Q: The target is a carrier domain-containing protein from Myroides, possibly just one domain of it: MQLVRQLEKDFQLSVASDLIFNAQTAEELVVETQFFLEKVAVNTPAKFSSLLYRIDVAEADINNLQAGNLAEYLEQVTFLVLKREFQKVYIRNTL

The starting antibody Fv, numbered sequentially along each chain, is: VH: QVQLQESGPGLVKPSQTLSLTCTVSAYSNINGYFWNWIRQHPGKGLEWIGYILADVLTNYNPSLKSRVTISRDTSKNQFSLKLSSVTAADTAVYYCARLEIPSPLRSWGQGTTLTVSS VL: DIQMTQSPSSLSASVGDRVTITCRASQNIDDYLAWYQQKPGKVPKPLIYSASSLASGVPSRFSGSGSGTDFTLTISSLQPEDVATYFCHQSDVYPMTFGAGTKLELK

The two are predicted to dock like this:
């Protein structure tokens, strides 16, 4: 719940104010996050870059990605996004 | 600081294919950025040609899509533009540029002039 | 494609004048609007991003305003070095598009 809300907040601020996540499982969340990241990267590169900055994905981690196609690239970006968003929620709950 | 430098032939004949290269320096890994080609016609405004993200996503201006290919050589830290079937209307200064955060298109090369002439 | 209509296409002003340049998008682009300055023989230089945020190293006499479809670049007190062509640029919707430019000259 808190992870989904953190994702919604960051995506709404950078991409679209009415963007909503409907995922109810971890697997659904991975699929849905990747779906939104693909739409943003393909359609609005400036928003994609702004989103990664807002989420605070480390530039070095993005730059070290190796992928043979877009799907592989976005799977890895999705992992980095979810990892960072989880870290934000974890840090908030411990301090 | 990233530095970009365009290189190309300067003069191309009608119907030929233009080939330009952008060399990226001061930053050895370019997978996280959208790398763009933009052109400026004489005495006129700017036209976005297309971008490449890593080696996995390209998009092109619909007005040029049938004639343009953008590709990347990761071993040389370079990306390239090919524009086929050129005409005099393709005469312009060609820039490479990086889409940056938060300021889009902050890092530009110096530009290279292409003239299409018989 | 989103058309970016700049006005005026050119203007002359005196040192110290307040200068206003406008840019209108053919549809809503929120605040994904940037302003660039280009001097003759030089590459475009960013001035304003996100409609109103001043780019690094840009003098405070430059400001941007607007959201949605109507945007304004203002130079509060024109200086001789501000003679240039100014372009607006939208990055909200593919393909990215530019205004035709406003040429600013000294009287």
């Amino acid at each position: 719940m808190q992870l989904v809300r953190q994702l919604e907040k960051d995506f709404q601020l950078s991409v679209a104010s009415d963007l909503i996540f409907n995922a109810q499982t971890a697997e659904e969340l991975v699929v849905e996050t990747q779906f939104f990241l693909e739409k943003v990267a393909v359609n609005t590169p400036a928003k994609f870059s702004s989103l990664l900055y807002r989420i605070d994905v480390a530039e070095a981690d993005i730059n070290n990605l190796q992928a043979g196609n877009l799907a592989e690239y976005l799977e890895q970006v999705t992992f980095l996004v979810l990892k960072r968003e989880f870290q934000k929620v974890y840090i908030r709950n411990t301090l | 600081q990233v530095q970009l430098q365009e290189s190309g032939p300067g003069l191309v004949k009608p119907s030929q294919t233009l080939s330009l290269t952008c060399t990226v320096s001061a930053y050895s890994n370019i997978n996280g950025y959208f790398w763009n080609w933009i052109r400026q016609h004489p005495g006129k405004g700017l036209e976005w040609i297309g971008y490449i993200l890593a080696d996995v996503l390209t998009n092109y201006n619909p007005s040029l899509k049938s004639r343009v290919t953008i590709s990347r050589d990761t071993s040389k830290n370079q990306f390239s533009l090919k524009l086929s079937s050129v005409t005099a209307a393709d005469t312009a200064v060609y820039y490479c540029a990086r889409l940056e955060i938060p300021s889009p298109l902050r890092s530009w090369g110096q530009g290279t002039t292409l003239t299409v002439s018989s | 494609d989103i058309q970016m209509t700049q006005s005026p296409s050119s203007l002359s002003a005196s040192v110290g004048d307040r200068v206003t340049i406008t840019c209108r998008a053919s549809q809503n682009i929120d605040d994904y609007l940037a302003w660039y300055q280009q001097k003759p023989g030089k590459v475009p230089k960013p001035l304003i991003y996100s409609a109103s945020s001043l780019a690094s190293g840009v003098p405070s006499r430059f400001s941007g305003s607007g959201s949605g479809t109507d945007f304004t670049l203002t130079i509060s007190s024109l200086q001789p070095e501000d003679v240039a062509t100014y372009f607006c640029h939208q990055s909200d919707v593919y393909p990215m598009t530019f205004g035709a430019g406003t040429k600013l000259e000294l009287k």

A: Every structure and binding outcome here comes from computation, not from experimental measurement.

Q: The first trial is heavy-chain L53A in CDR-H2, where the leucine rests against target Y73. What happens?

A: The mutation is expected to reduce affinity. No reliable pose emerges, but alanine is probably too short to cover the tyrosine ring.

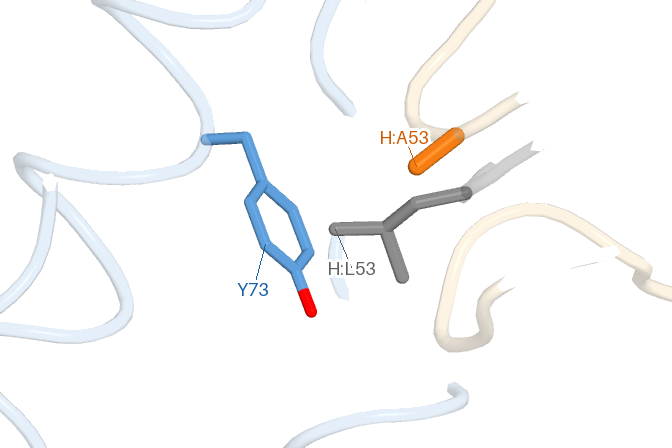
Heavy-chain L53A beside target Y73, with the old side chain gray, the new one orange and target residues blue. Here and below, any dashes link polar atoms that lie close in one sampled model; the text goes by what most predictions agree on, which may be fewer bonds.

Q: What about heavy-chain G32P with F34I, in CDR-H1? The glycine backbone hydrogen-bonds to target N63, and the phenylalanine packs against target P45 and F48.

A: The pair is inferior by the score, and its binding geometry is uncertain. Proline restricts the backbone and isoleucine removes an aromatic ring, so either could be responsible.

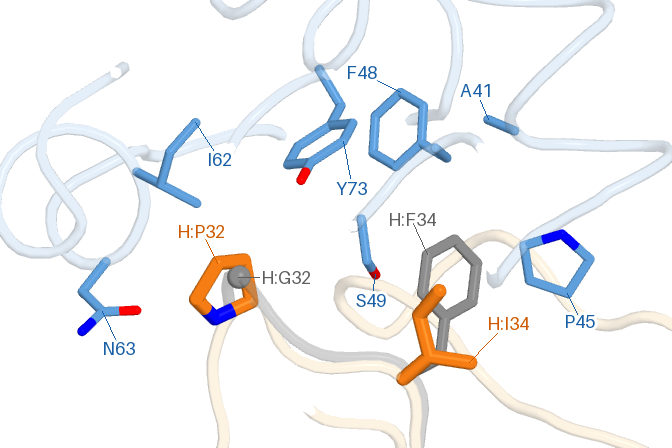
Heavy-chain G32P and F34I with target P45, F48 and N63.

Q: How does heavy-chain L53I fare, again replacing the leucine on target Y73?

A: It is expected to reduce affinity, with no dependable pose to inspect. Isoleucine matches leucine in size but branches nearer the backbone, which suggests that shape matters here.

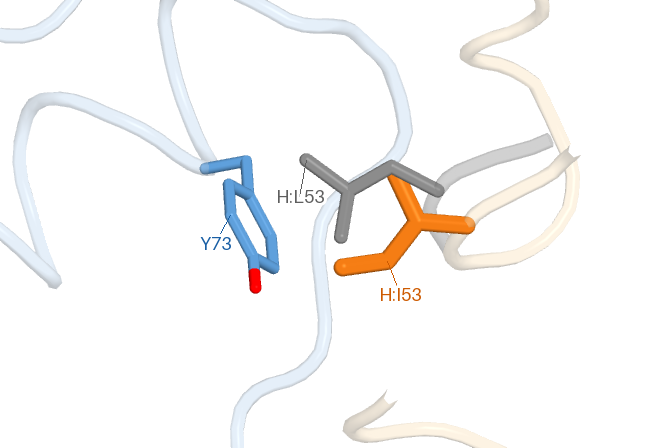
Heavy-chain L53I, laid onto the earlier design's pose, beside target Y73.

Q: Heavy-chain N29 in CDR-H1 leans on target N63. What does N29T do?

A: Predicted affinity is about unchanged. Threonine keeps the contact and adds a hydrogen bond to that residue's backbone, while heavy-chain I101 reaches target S50. Either small polar residue seems acceptable, and the starting sequence remains the working design.

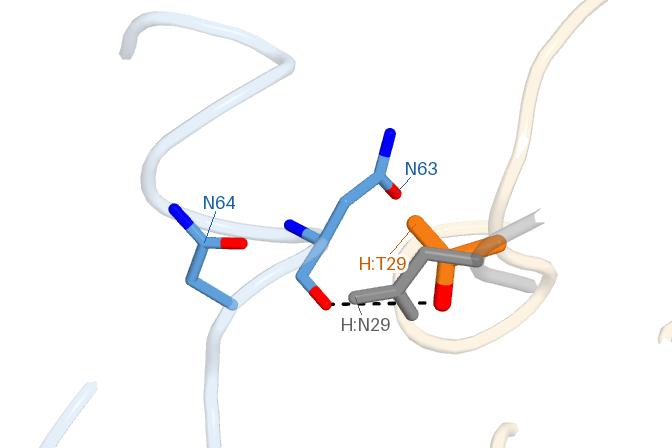
Heavy-chain N29T near target N63 and N64.

Q: The next trial combines heavy-chain L53G and L99R. The first leucine meets target Y73, and the second, in CDR-H3, meets target P45 and A46. What is the outcome?

A: By the score, this variant is inferior, and it cannot be placed with confidence. Glycine removes a packing side chain and arginine brings charge to a nonpolar patch, but their effects cannot be separated.

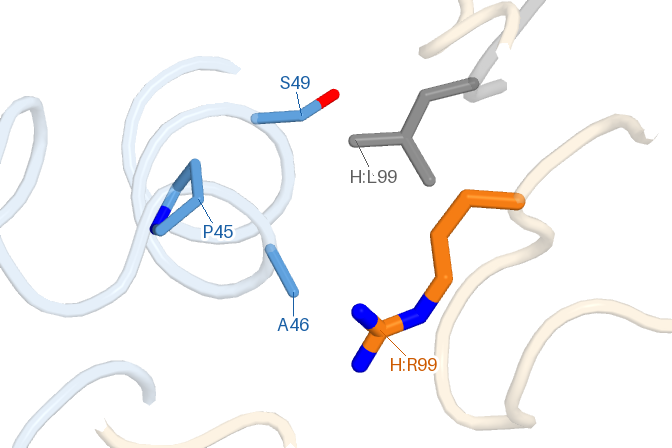
Heavy-chain L99R with target P45, A46 and S49.

Q: And heavy-chain G32F with F34Y, replacing the glycine bonded to target N63 and the ring on target P45 and F48?

A: Together they are expected to enhance affinity, and they enter the working design. Heavy-chain F32 packs against target L52, E59 and I62, while the backbone of heavy-chain I30 now bonds to target N63. Heavy-chain Y34 keeps the ring contacts and bonds to the target A41 backbone, which heavy-chain Y51 releases. Added burial and the new hydroxyl may both help.

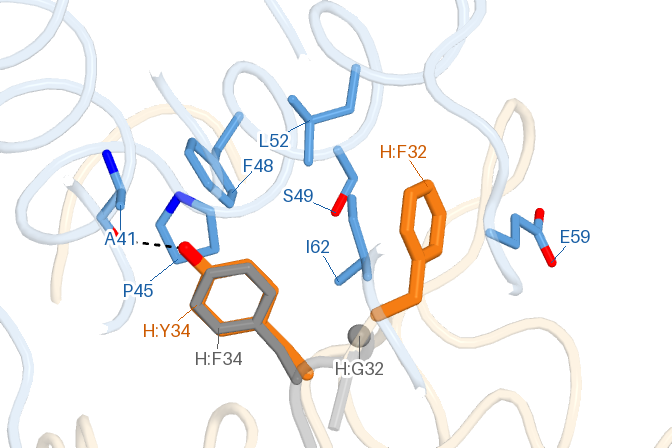
Heavy-chain G32F and F34Y with target A41, P45, F48, L52, E59 and I62.

Q: What if heavy-chain Y34V replaces that tyrosine, with its bond to target A41 and its packing on P45 and F48?

A: This is expected to reduce affinity sharply. No trustworthy pose results, though valine plausibly falls short of both the hydrophobic patch and the backbone.

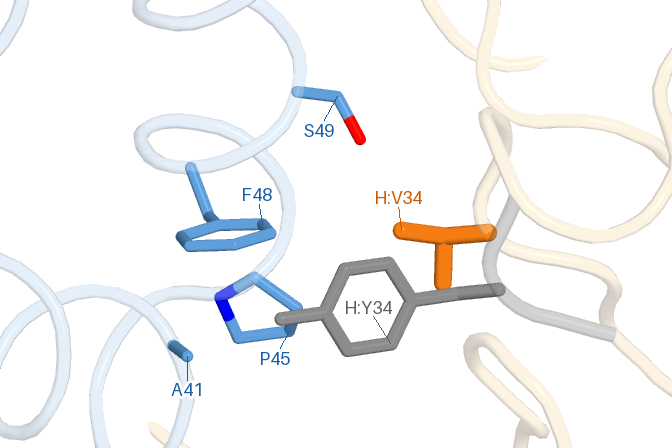
Heavy-chain Y34V with target A41, P45 and F48.

Q: Light-chain Y32 in CDR-L1 bonds to the target S14 backbone and lies against target A46 and K47. How does Y32W compare?

A: It is far superior by the score and joins the working design. Tryptophan keeps both packing partners but gives up the hydrogen bond. Elsewhere, heavy-chain Y51 regains its bond to target A41, and light-chain Y94 loses its backbone bond to target N43. The broader ring may cover the alanine and the lysine's hydrocarbon stem better.

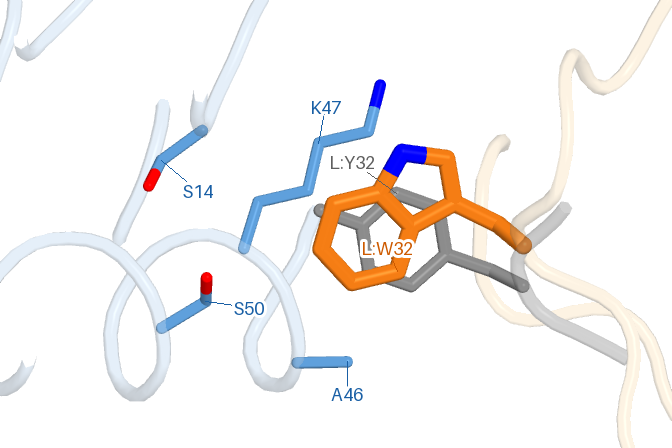
Light-chain Y32W with target S14, A46, K47 and S50.

Q: Consider light-chain W32Y with D92I. The tryptophan covers target A46 and K47, and the CDR-L3 aspartate forms a salt bridge with that lysine. What follows?

A: The combination is expected to reduce affinity. Both new residues touch target K47, but the salt bridge disappears, as do several heavy-chain contacts with target A41. Returning to tyrosine could explain the decline by itself, so the salt bridge's value is unresolved.

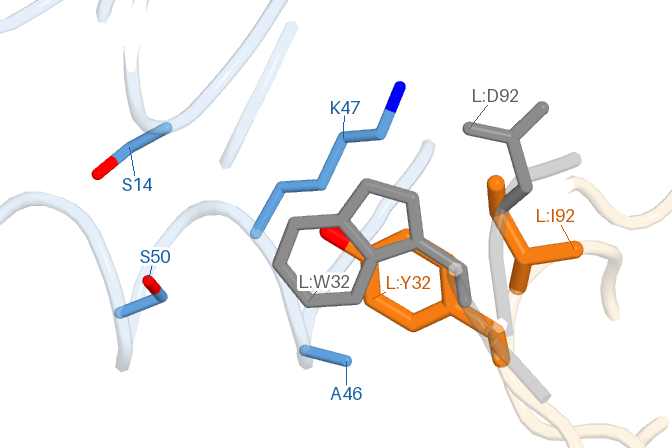
Light-chain W32Y and D92I with target S14, A46, K47 and S50.

Q: Heavy-chain Y51 in CDR-H2 bonds to the backbones of target A41 and V42 and packs on P45. What about Y51I?

A: The score rates it far inferior. Isoleucine still touches target P45 but makes neither bond. The cost could come from losing the ring, the hydroxyl or both.

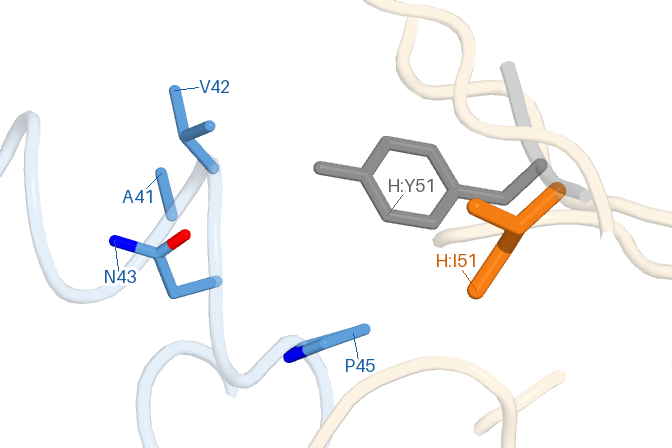
Heavy-chain Y51I with target A41, V42 and P45.

Q: Next come heavy-chain N31D and Y34F. The CDR-H1 asparagine contacts target I62 and hydrogen-bonds with N63 and Y73, while the tyrosine bonds to target A41 and packs on A41, P45 and F48. How do they do?

A: They are expected to reduce affinity greatly. Heavy-chain D31 only grazes target N63, F34 keeps its packing without the bond, and A54 leaves target Y73. Aspartate lacks asparagine's side-chain donor and phenylalanine lacks the hydroxyl, so either loss may matter.

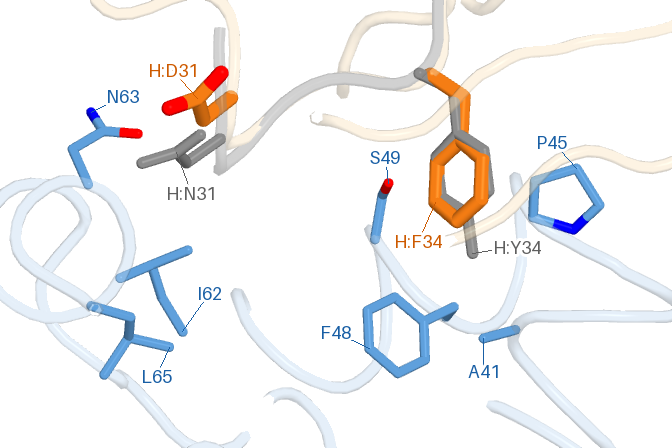
Heavy-chain N31D and Y34F with target A41, P45, F48, I62 and N63.

Q: Light-chain S91 in CDR-L3 just brushes target A46. What does S91Q bring?

A: It is roughly level by the score and is not kept. The longer glutamine packs on target A46, but heavy-chain I101 loses target S50, perhaps an even trade.

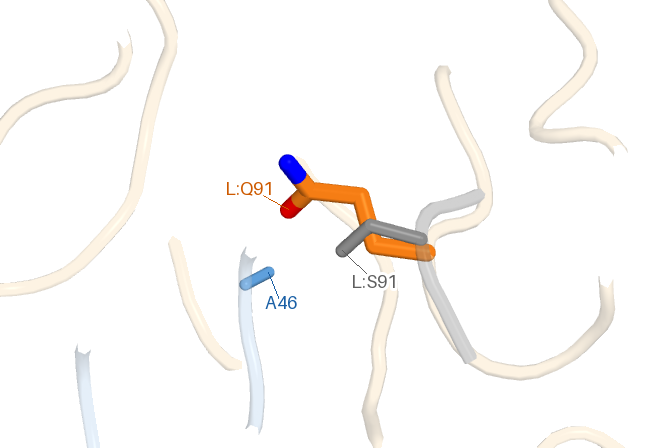
Light-chain S91Q beside target A46.

Q: Now take heavy-chain Y34F with V56Y. The tyrosine bonds to target A41 and covers P45 and F48, and the CDR-H2 valine touches target N69, L70 and Y73. What is predicted?

A: The pair is far inferior by the score. Heavy-chain Y56 adds contacts with target A67 and G68, including a bond to the A67 backbone. However, heavy-chain F34 lacks the bond to target A41, and A54 again leaves target Y73. Both variants with Y34F fall steeply, which points toward the hydroxyl without isolating it.

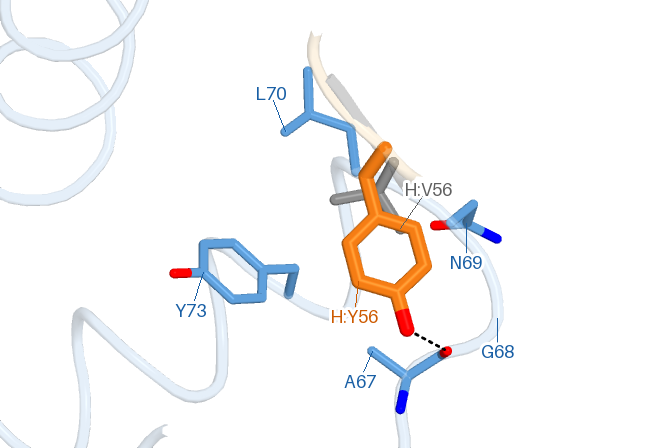
Heavy-chain V56Y with target A67, G68, N69, L70 and Y73.

Q: Heavy-chain I101 in CDR-H3 sits on target S49, S50 and Y53. How does I101Y fare?

A: It is expected to enhance affinity and is carried into the working design. The partners stay the same, so the contacts alone do not explain the gain. A flat ring may fit this helix face more closely.

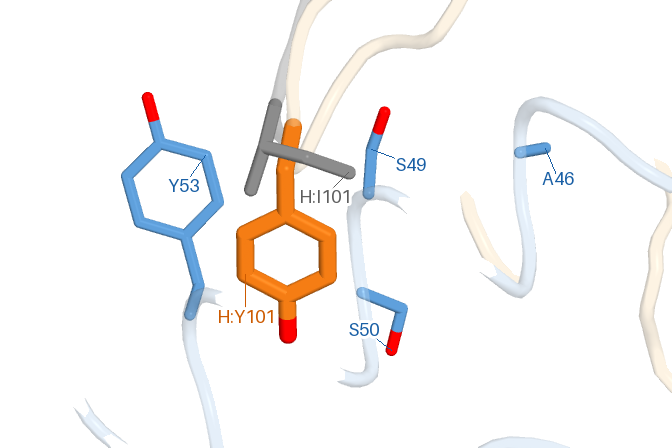
Heavy-chain I101Y with target A46, S49, S50 and Y53.

Q: What about heavy-chain Y51F with A54V, both in CDR-H2? The tyrosine bonds to target A41 and V42 and packs on P45, and the alanine touches target Y73.

A: This pair is superior by the score and becomes the working design. Heavy-chain F51 packs on target V42 and P45 without hydrogen bonds, V54 stays on target Y73, and F32 loses target L52. Given the isoleucine result, the ring at heavy-chain 51 seems more important than the hydroxyl, although valine's extra bulk could be masking a cost.

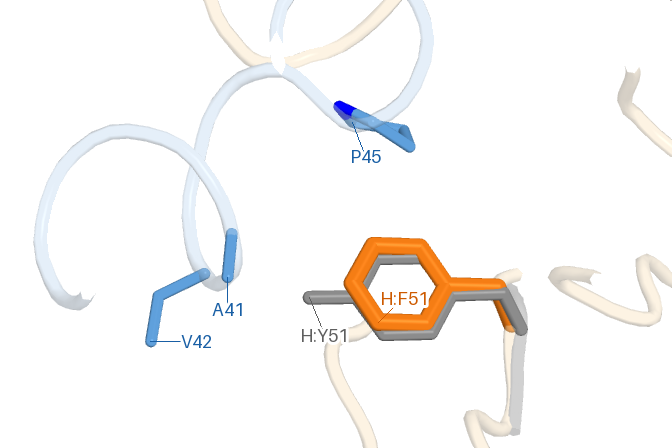
Heavy-chain Y51F with target A41, V42 and P45.

Q: Which design is best overall?

A: The one carrying heavy-chain G32F, F34Y, Y51F, A54V and I101Y with light-chain Y32W. It has a confidently modelled interface and is expected to enhance affinity greatly over the start: VH: QVQLQESGPGLVKPSQTLSLTCTVSAYSNINFYYWNWIRQHPGKGLEWIGFILVDVLTNYNPSLKSRVTISRDTSKNQFSLKLSSVTAADTAVYYCARLEYPSPLRSWGQGTTLTVSS VL: DIQMTQSPSSLSASVGDRVTITCRASQNIDDWLAWYQQKPGKVPKPLIYSASSLASGVPSRFSGSGSGTDFTLTISSLQPEDVATYFCHQSDVYPMTFGAGTKLELK

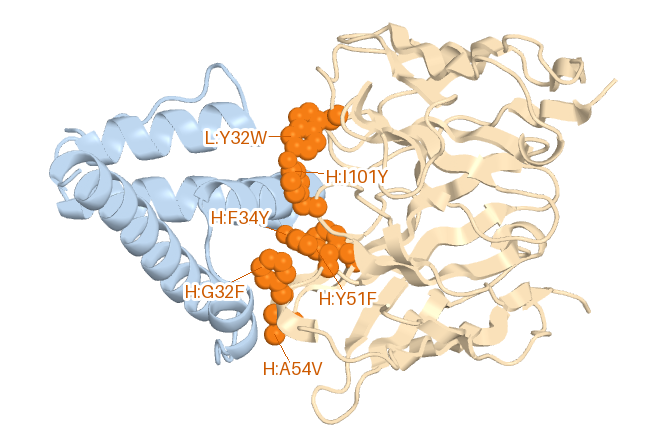
The final complex, with the target pale blue, the binder pale orange and side chains that differ from the start as orange spheres.

Q: What does this target want from a binder?

A: The predictions favor aromatic rings along its helices: light-chain W32 on target A46 and K47, and heavy-chain Y101 on target S49, S50 and Y53. They also favor heavy-chain Y34 and a ring at 51 around target P45, with the Y34 hydroxyl reaching the target A41 backbone. Heavy-chain F32 on target E59 and I62, and V54 on target Y73, gain support only in pairs.

Leucine is preferred at heavy-chain 53, against target Y73. Heavy-chain N31 and L99 and light-chain D92 are sensible to keep, though none is changed alone. Heavy-chain 29 and light-chain 91 tolerate the polar swaps tried. The predictions argue against shrinking or reshaping heavy-chain L53, replacing the rings at heavy-chain 34 or 51 with branched aliphatic side chains, and assuming that an extra hydrogen bond makes a better design.